Side-chain swaps in an antibody Fv against a helix-turn-helix DNA binding domain protein

A helical methionine offers its flexible, nonpolar side chain in the middle of the site on this target, a helix-turn-helix DNA binding domain protein. The binder is an antibody Fv with a heavy chain (HC) and a light chain (LC).

Target sequence: MSDTARHPSTQHLLDLFEYEHLPEPLQAVSMPFSTLAHALADQLGDGVEMTVGLRKLLESKDAMVRHAVIQRRARGASE

Starting design: VH: EVQLVESGGGLVQPGGSLRLSCAASGFTLRKYYIHWVRQAPGKGLEWVAVVSRLLNQINYADSVKGRFTISADTSKNTAYLQMNSLRAEDTAVYYCSRHLGGSRPAFDYWGQGTLVTVSS VL: DIQMTQSPSSLSASVGDRVTITCRASQDGISFYAWYQQKPGKAPKLLIYSATRLQSGVPSRFSGSRSGTDFTLTISSLQPEDFATYYCQQLDVFLGIATFGQGTKVEIK

The predicted pose of the binder on its target:
Amino acid sequence: MSDTARHPSTQHLLDLFEYEHLPEPLQAVSMPFSTLAHALADQLGDGVEMTVGLRKLLESKDAMVRHAVIQRRARGASE
Amino acid sequence: EVQLVESGGGLVQPGGSLRLSCAASGFTLRKYYIHWVRQAPGKGLEWVAVVSRLLNQINYADSVKGRFTISADTSKNTAYLQMNSLRAEDTAVYYCSRHLGGSRPAFDYWGQGTLVTVSS
Amino acid sequence: DIQMTQSPSSLSASVGDRVTITCRASQDGISFYAWYQQKPGKAPKLLIYSATRLQSGVPSRFSGSRSGTDFTLTISSLQPEDFATYYCQQLDVFLGIATFGQGTKVEIK
């Protein structure tokens, strides 16, 4: 069936982009990564390089979210 | 229960103005993209505008740029469409709808629509 | 802007028929694609999102497929409640701009 076509390893990585559990300022940082990941998976389909690409994109997302957390902690200390 | 309720439609003369409202309930409007989509009598769907308060992003269809302004008041959980310089071709049922970014980028809930008639 | 060209504009079919509706995007691009059903006097209802994924609560006789810029909605065995107008949609990943196809009216033969 076309609606179940994704390889489990691709779907597992896409699930790691979920962002709704984050505080709203961090959702604003994380959500574009989730959107791009899903759009690329839809366009390009499964494959070894898709898995590699999604892993690297996830690492980028994690780094940007950590950066935002560090910035918020610095501002929270002054407030 | 998720709901979107449009209001503010009516009869207006060409060159006139109307303000449409889209009252959201059952979800936090700030977390979603909110869209206006219109449908002229007997015609298909035409996308009009989008706002995201999460990303502070707004876009318009070319047919309405400069005349329509979309906005959202998160404290009232309501989106608006200010329509100025109305023309006969703006006559349509106006729907509001939403999508969440990420894994669900489609319009999953729609309001019932509000009719705007632009006529002499 | 991406244009979505939908065909046919209308079709007649009998209960039990397999119905196929197509859309073509004017360009390749990174976008999301969806299909909607609309009955007279009602708001559209989401059927398929991300080109191929079935929305919750939608019967499994509906399916979506994609080949490059060509998108297909299939109803495997048409039911009486499926007589409606169907629209495809493109949604831009970055801008959030949407474009609808012109619609396909599915009528009872």

Every complex here is modeled, and every binding outcome is a prediction rather than a measurement. Numbering is sequential along each chain and follows no antibody scheme. Binder residues carry HC or LC, and unprefixed residues belong to the target.

At the start, the methionine, M31, meets HC Y33 and HC L55, while HC R30 forms a salt bridge with E24. The backbone of HC G102 hydrogen-bonds to T35, and LC I30 and LC F32 cover the helix around A39. Each trial alters the parent, meaning the best design so far.

Trial 1. For LC T52->V/R53->K, the prediction is a neutral change. In CDR-L2, the threonine grazes S2 and D3, whereas valine rests against M1. Lysine, like the arginine it replaces, holds a positive charge near R6, so any repulsion there probably persists. Neither swap is kept.

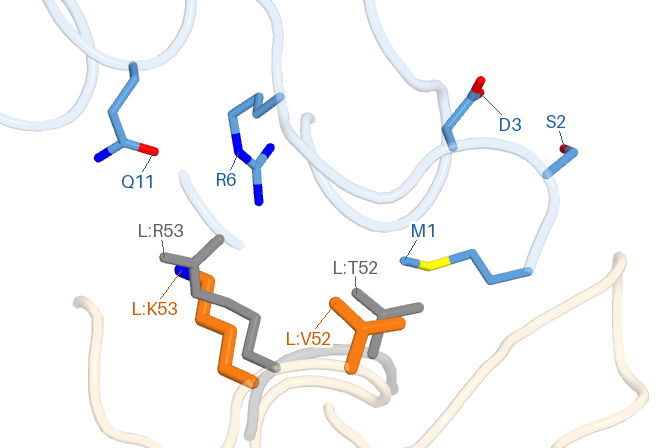
LC T52->V/R53->K is shown with old side chains in gray, new ones in orange and target residues, including M1, S2, D3 and R6, in blue. Here and below, any dashes link polar atoms that lie close in one sampled model; the discussion ignores those that don't recur across predictions.

Trial 2. The modeled interaction of the HC G101->I variant is far weaker than the parent's. This CDR-H3 glycine lies just within reach of Y19, M31 and T35, and with isoleucine the binder cannot be placed reliably. A branched side chain may lack room or restrict the loop's backbone. Glycine stays.

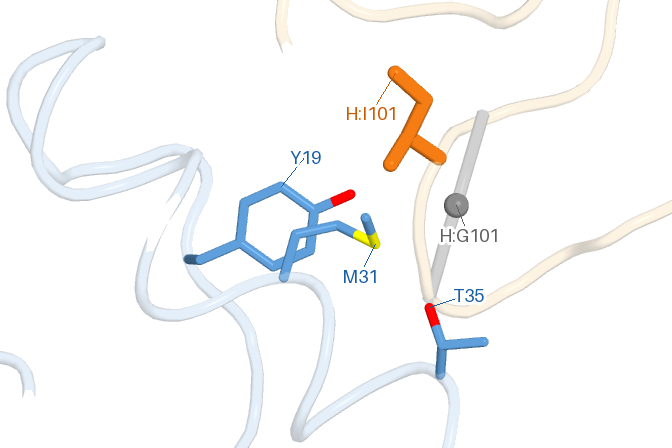
HC G101->I is shown beside target Y19, M31 and T35.

Trial 3. The binding prediction for HC L54->K/G101->Y is a large loss. In the parent, the CDR-H2 leucine lies against Q27 and A28. The variant puts a charge there and a bulky ring in CDR-H3, but yields no trustworthy structure from which to apportion blame. Both swaps are dropped.

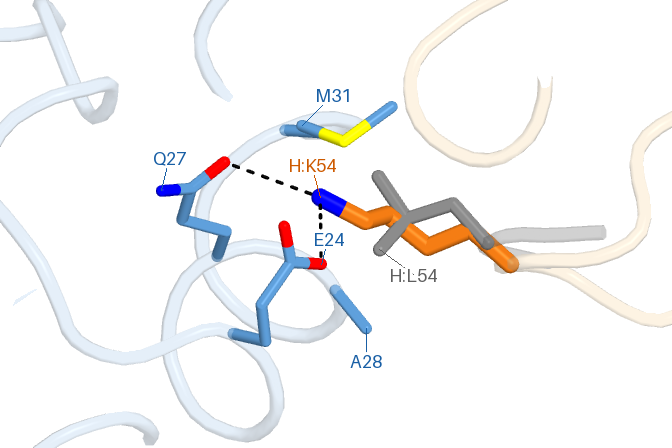
HC L54->K is shown with target E24, Q27, A28 and M31.

Trial 4. With HC L100->K/G101->Y and LC F32->Q/V93->L in place, the Fv is expected to bind far worse. Several light touches become firmer: HC K100 pairs with E20, HC Y101 meets M31 and bonds through its backbone to Y19, and LC L93 covers T35 and A39. However, LC Q32 only brushes A39, where phenylalanine spans T35, H38 and A39. Losing that ring or the glycine may outweigh the additions, and the parent stands.

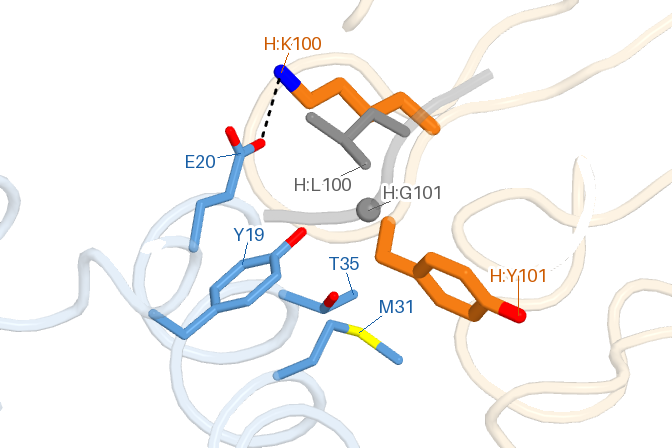
HC L100->K/G101->Y is shown near target Y19, E20, M31 and T35.

Trial 5. Incorporating HC S52->N/L100->K and LC G29->T/D92->P is predicted to leave affinity about the same. Lysine turns a glancing contact with E20 into a salt bridge, while the other new residues touch the target faintly or not at all. Elsewhere, LC F94 gains packing and HC Y33 loses M31, so the changes may cancel. Nothing is carried forward.

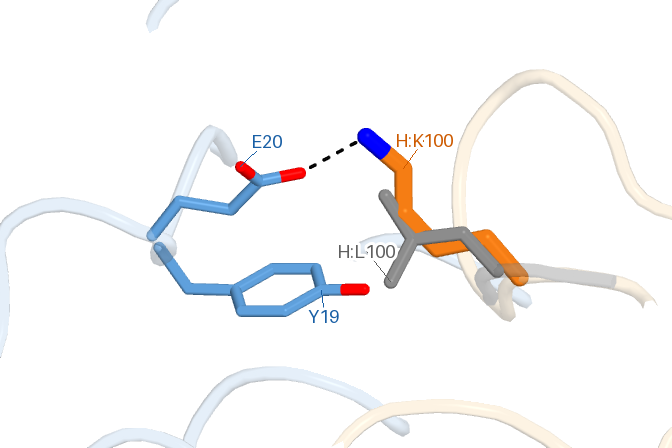
HC L100->K is shown next to target Y19 and E20.

Trial 6. For HC R30->E/L55->N and LC D28->Y/R53->K, the prediction is a setback. Reversing the CDR-H1 charge replaces the salt bridge to E24 with neighboring acids, and asparagine gives up leucine's packing against A28 and M31. These costs plausibly exceed any benefit from LC Y28 settling on Q43. The parent is retained.

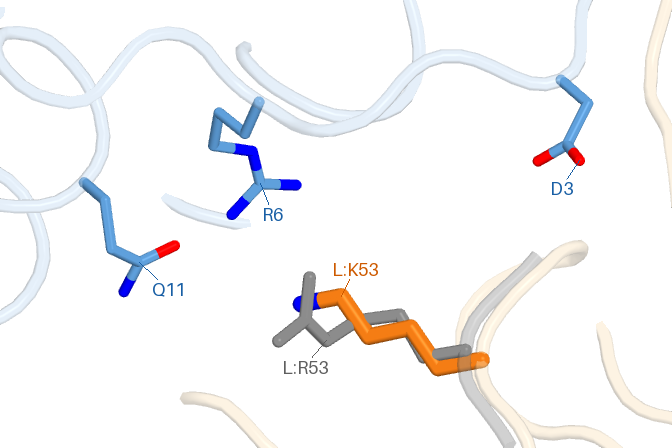
LC R53->K is shown with target D3, R6 and Q11.

Trial 7. The modeled interaction of the LC I30->L variant gains strength over the parent. Both CDR-L1 side chains sit against A39 and L40, and leucine even loses the Q43 contact in this model, so the contacts do not explain the gain. Branching farther from the backbone may suit this nonpolar patch better. The variant becomes the parent.

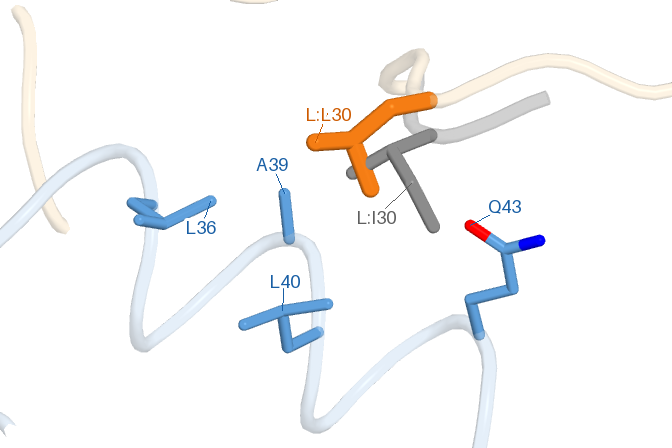
LC I30->L is shown beside target L36, A39, L40 and Q43.

Trial 8. The binding prediction for HC K31->N/L100->G and LC L30->P/F32->T is a large loss. Both CDR-L1 positions let go of the helix from T35 to L40. HC N31 only skims E24, against which the lysine packs, and HC G100 makes no lasting contact. Stripping away so much packing is the likely cause, despite a new salt bridge from LC R53 to D42. The swaps are discarded.

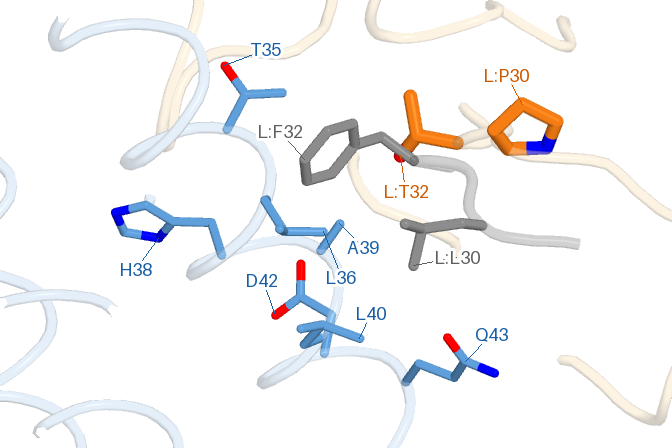
LC L30->P/F32->T is shown with target T35, H38, A39, L40 and D42.

Trial 9. With HC G102->L in place, the Fv is expected to bind far worse. The glycine comes close enough to bond to T35 through its backbone, whereas the leucine variant finds no dependable binding arrangement. Such a close approach may leave little space for a side chain. The parent keeps its glycine.

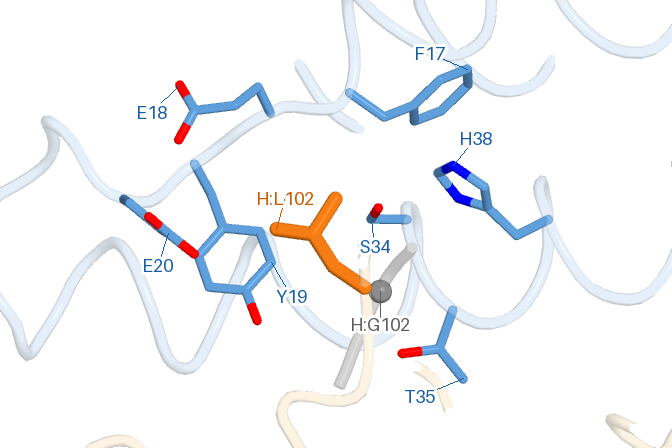
HC G102->L is shown among target E18, Y19, S34, T35 and H38.

Trial 10. Incorporating HC L100->R/A106->Y is predicted to boost affinity. Leucine hardly reaches Y19 and E20, but arginine forms a salt bridge with E20, hydrogen-bonds to Q27, and engages Y19 through packing and a backbone hydrogen bond. Nearby, HC S103 bonds to E18 and HC R104 pairs with E20. A long cation suits this acidic loop, although HC Y106, which stays off the target, could contribute by shaping CDR-H3. Both swaps enter the parent.

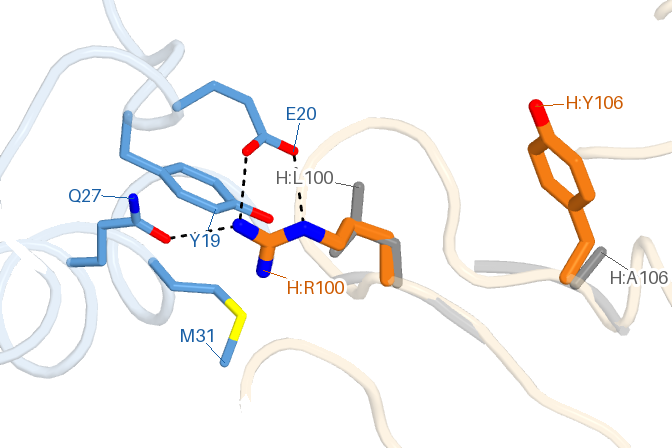
HC L100->R/A106->Y is shown with target Y19, E20, Q27 and M31.

Trial 11. For HC R100->P and LC G96->L, the prediction is a neutral change. Proline gives up the arginine's polar bonds and merely grazes Y19 and M31, while LC position 96 remains out of contact. LC V93 regains A39, but the contacts do not readily explain this tolerance, which cautions against crediting the previous gain to arginine alone. The parent is unchanged.

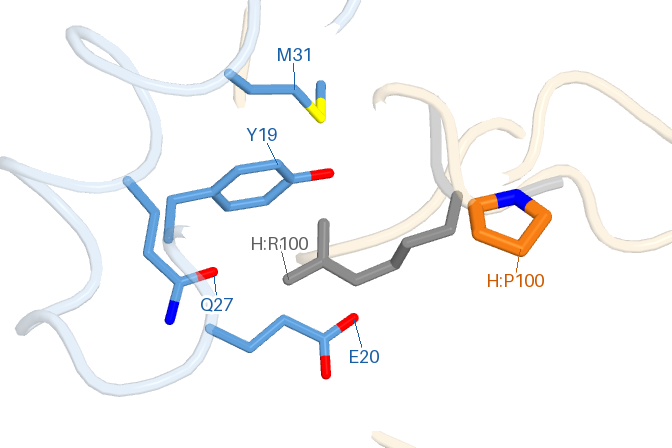
HC R100->P is shown near target Y19, E20, Q27 and M31.

Trial 12. The modeled interaction of the variant with HC G101->A and LC F32->S loses strength against the parent. Alanine keeps a backbone bond to Y19 and adds packing with M31, but neighboring HC G102 loses its bond to T35. Serine retains none of phenylalanine's hold on T35, H38 and A39. Either swap could be responsible, and neither is kept.

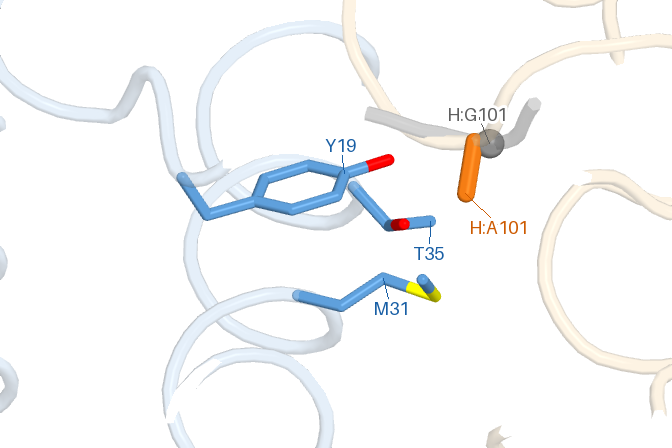
HC G101->A is shown beside target Y19, M31 and T35.

Trial 13. The binding prediction for HC R30->K/Y33->P/G102->Y and LC L30->F is a large loss. HC K30 touches E24 without the salt bridge, HC P33 abandons M31, and LC F30 holds L40 and Q43 but loses A39. HC Y102 preserves the T35 bond and adds contacts with Y19 and M31, yet HC R100 loses its packing and backbone bond with Y19, perhaps through crowding. No single cause can be isolated, and the parent stands.

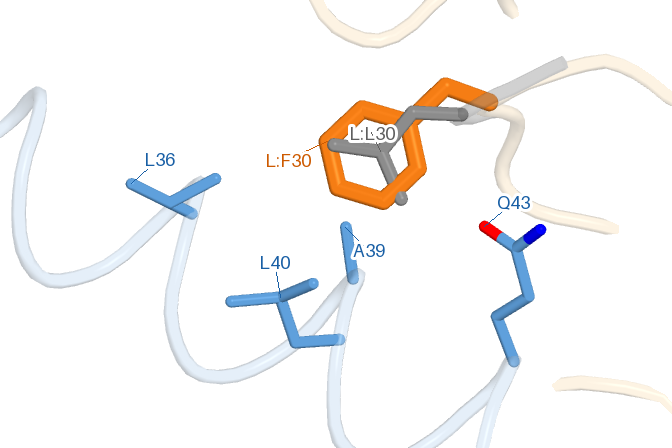
LC L30->F is shown with target L36, A39, L40 and Q43.

Trial 14. With HC L54->Y/L55->I and LC G29->K/F32->T in place, the Fv is expected to bind far worse. HC Y54 keeps most of leucine's packing and bonds to the backbone of A28, but HC I55 loses A28 and only skims M31. LC K29 remains peripheral, and LC T32 forfeits the ring's contacts with the helix. That forfeit is a plausible cause, echoing earlier replacements of LC F32. The set is dropped.

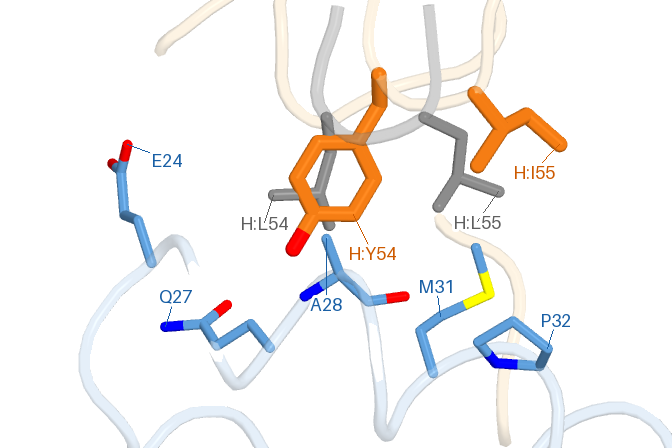
HC L54->Y/L55->I is shown near target E24, Q27, A28, M31 and P32.

Trial 15. Incorporating HC L55->I/P105->N/F107->M and LC G29->T is predicted to raise affinity. With HC L54 beside it, isoleucine now preserves the packing against A28 and M31. HC N105 gains a faint touch on T35, HC M107 stays off the target, and LC T29 brushes Q43 as glycine does. Elsewhere, LC R66 bonds to Q43, LC V93 meets A39, and HC R100 shifts its packing from Y19 to E20. The benefit may be indirect, and all four swaps pass together into the parent.

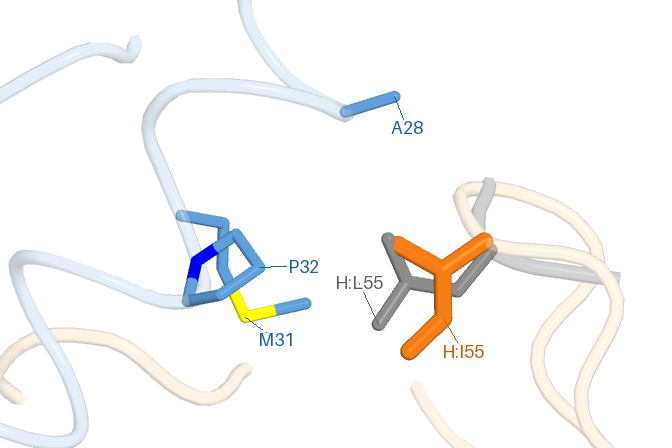
HC L55->I is shown next to target A28, M31 and P32.

Trial 16. For HC G102->N, the prediction is a major setback. Asparagine leans on Y19, and the backbone bond to T35 moves from HC position 102 to HC G101. LC R66 also loses its bond to Q43. Even a modest polar side chain appears to disturb the loop's seating, so glycine is retained.

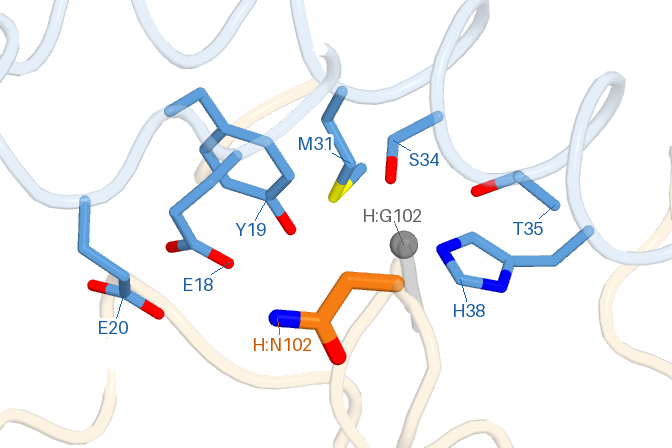
HC G102->N is shown among target Y19, M31, S34, T35 and H38.

Trial 17. The modeled interaction of the variant with HC G101->D and LC S50->D is far weaker than the parent's. HC D101 presses against M31 and T35, which glycine only grazes, and bonds to T35, but a charge beside methionine is probably costly. LC D50 exchanges serine's hydrogen bond to D42 for an encounter between like charges. Both may contribute, and neither is kept.

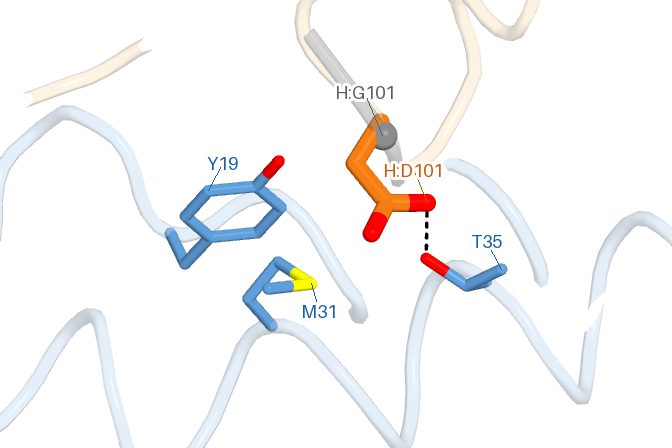
HC G101->D is shown with target Y19, M31 and T35.

The best design overall comes from trial 15 and is predicted to bind far better than the start, with a confidently modeled interface. It carries HC L55->I/L100->R/P105->N/A106->Y/F107->M and LC G29->T/I30->L.

Final design: VH: EVQLVESGGGLVQPGGSLRLSCAASGFTLRKYYIHWVRQAPGKGLEWVAVVSRLINQINYADSVKGRFTISADTSKNTAYLQMNSLRAEDTAVYYCSRHRGGSRNYMDYWGQGTLVTVSS VL: DIQMTQSPSSLSASVGDRVTITCRASQDTLSFYAWYQQKPGKAPKLLIYSATRLQSGVPSRFSGSRSGTDFTLTISSLQPEDFATYYCQQLDVFLGIATFGQGTKVEIK

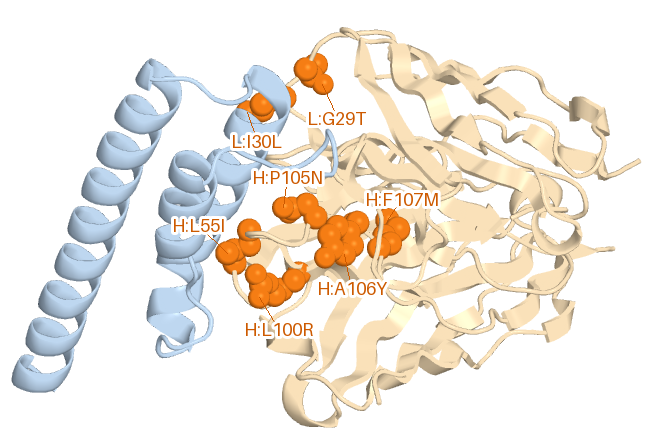
The whole final complex shows the target in pale blue, the binder in pale orange and the side chains that differ from the start as orange spheres.

Against this target, the predictions most clearly favor glycine at HC 101 and HC 102, where CDR-H3 approaches Y19 and T35. A single swap at either position can cause a large predicted loss, and no variant replacing either glycine matches its parent.

They also favor nonpolar cover for the helical surface: HC Y33 and aliphatic residues at HC 54 and HC 55 around A28 and M31, leucine at LC 30 against A39 and L40, and phenylalanine at LC 32 across T35, H38 and A39. The LC leucine is the only gain traced to one swap. Every variant lacking the phenylalanine fares worse, though always with other swaps present.

Around this core, the favored design offers complementary polar groups: HC R30 to E24, HC R100 and HC R104 to the acidic loop around E20, LC S50 to D42, and LC D28 and LC R66 to Q43. The case for HC R100 is uncertain, since a variant with proline there does about as well. The predictions argue against acids facing E24 or D42, small or polar replacements for the nonpolar contacts, and side chains on the CDR-H3 glycines, even when those side chains make new contacts.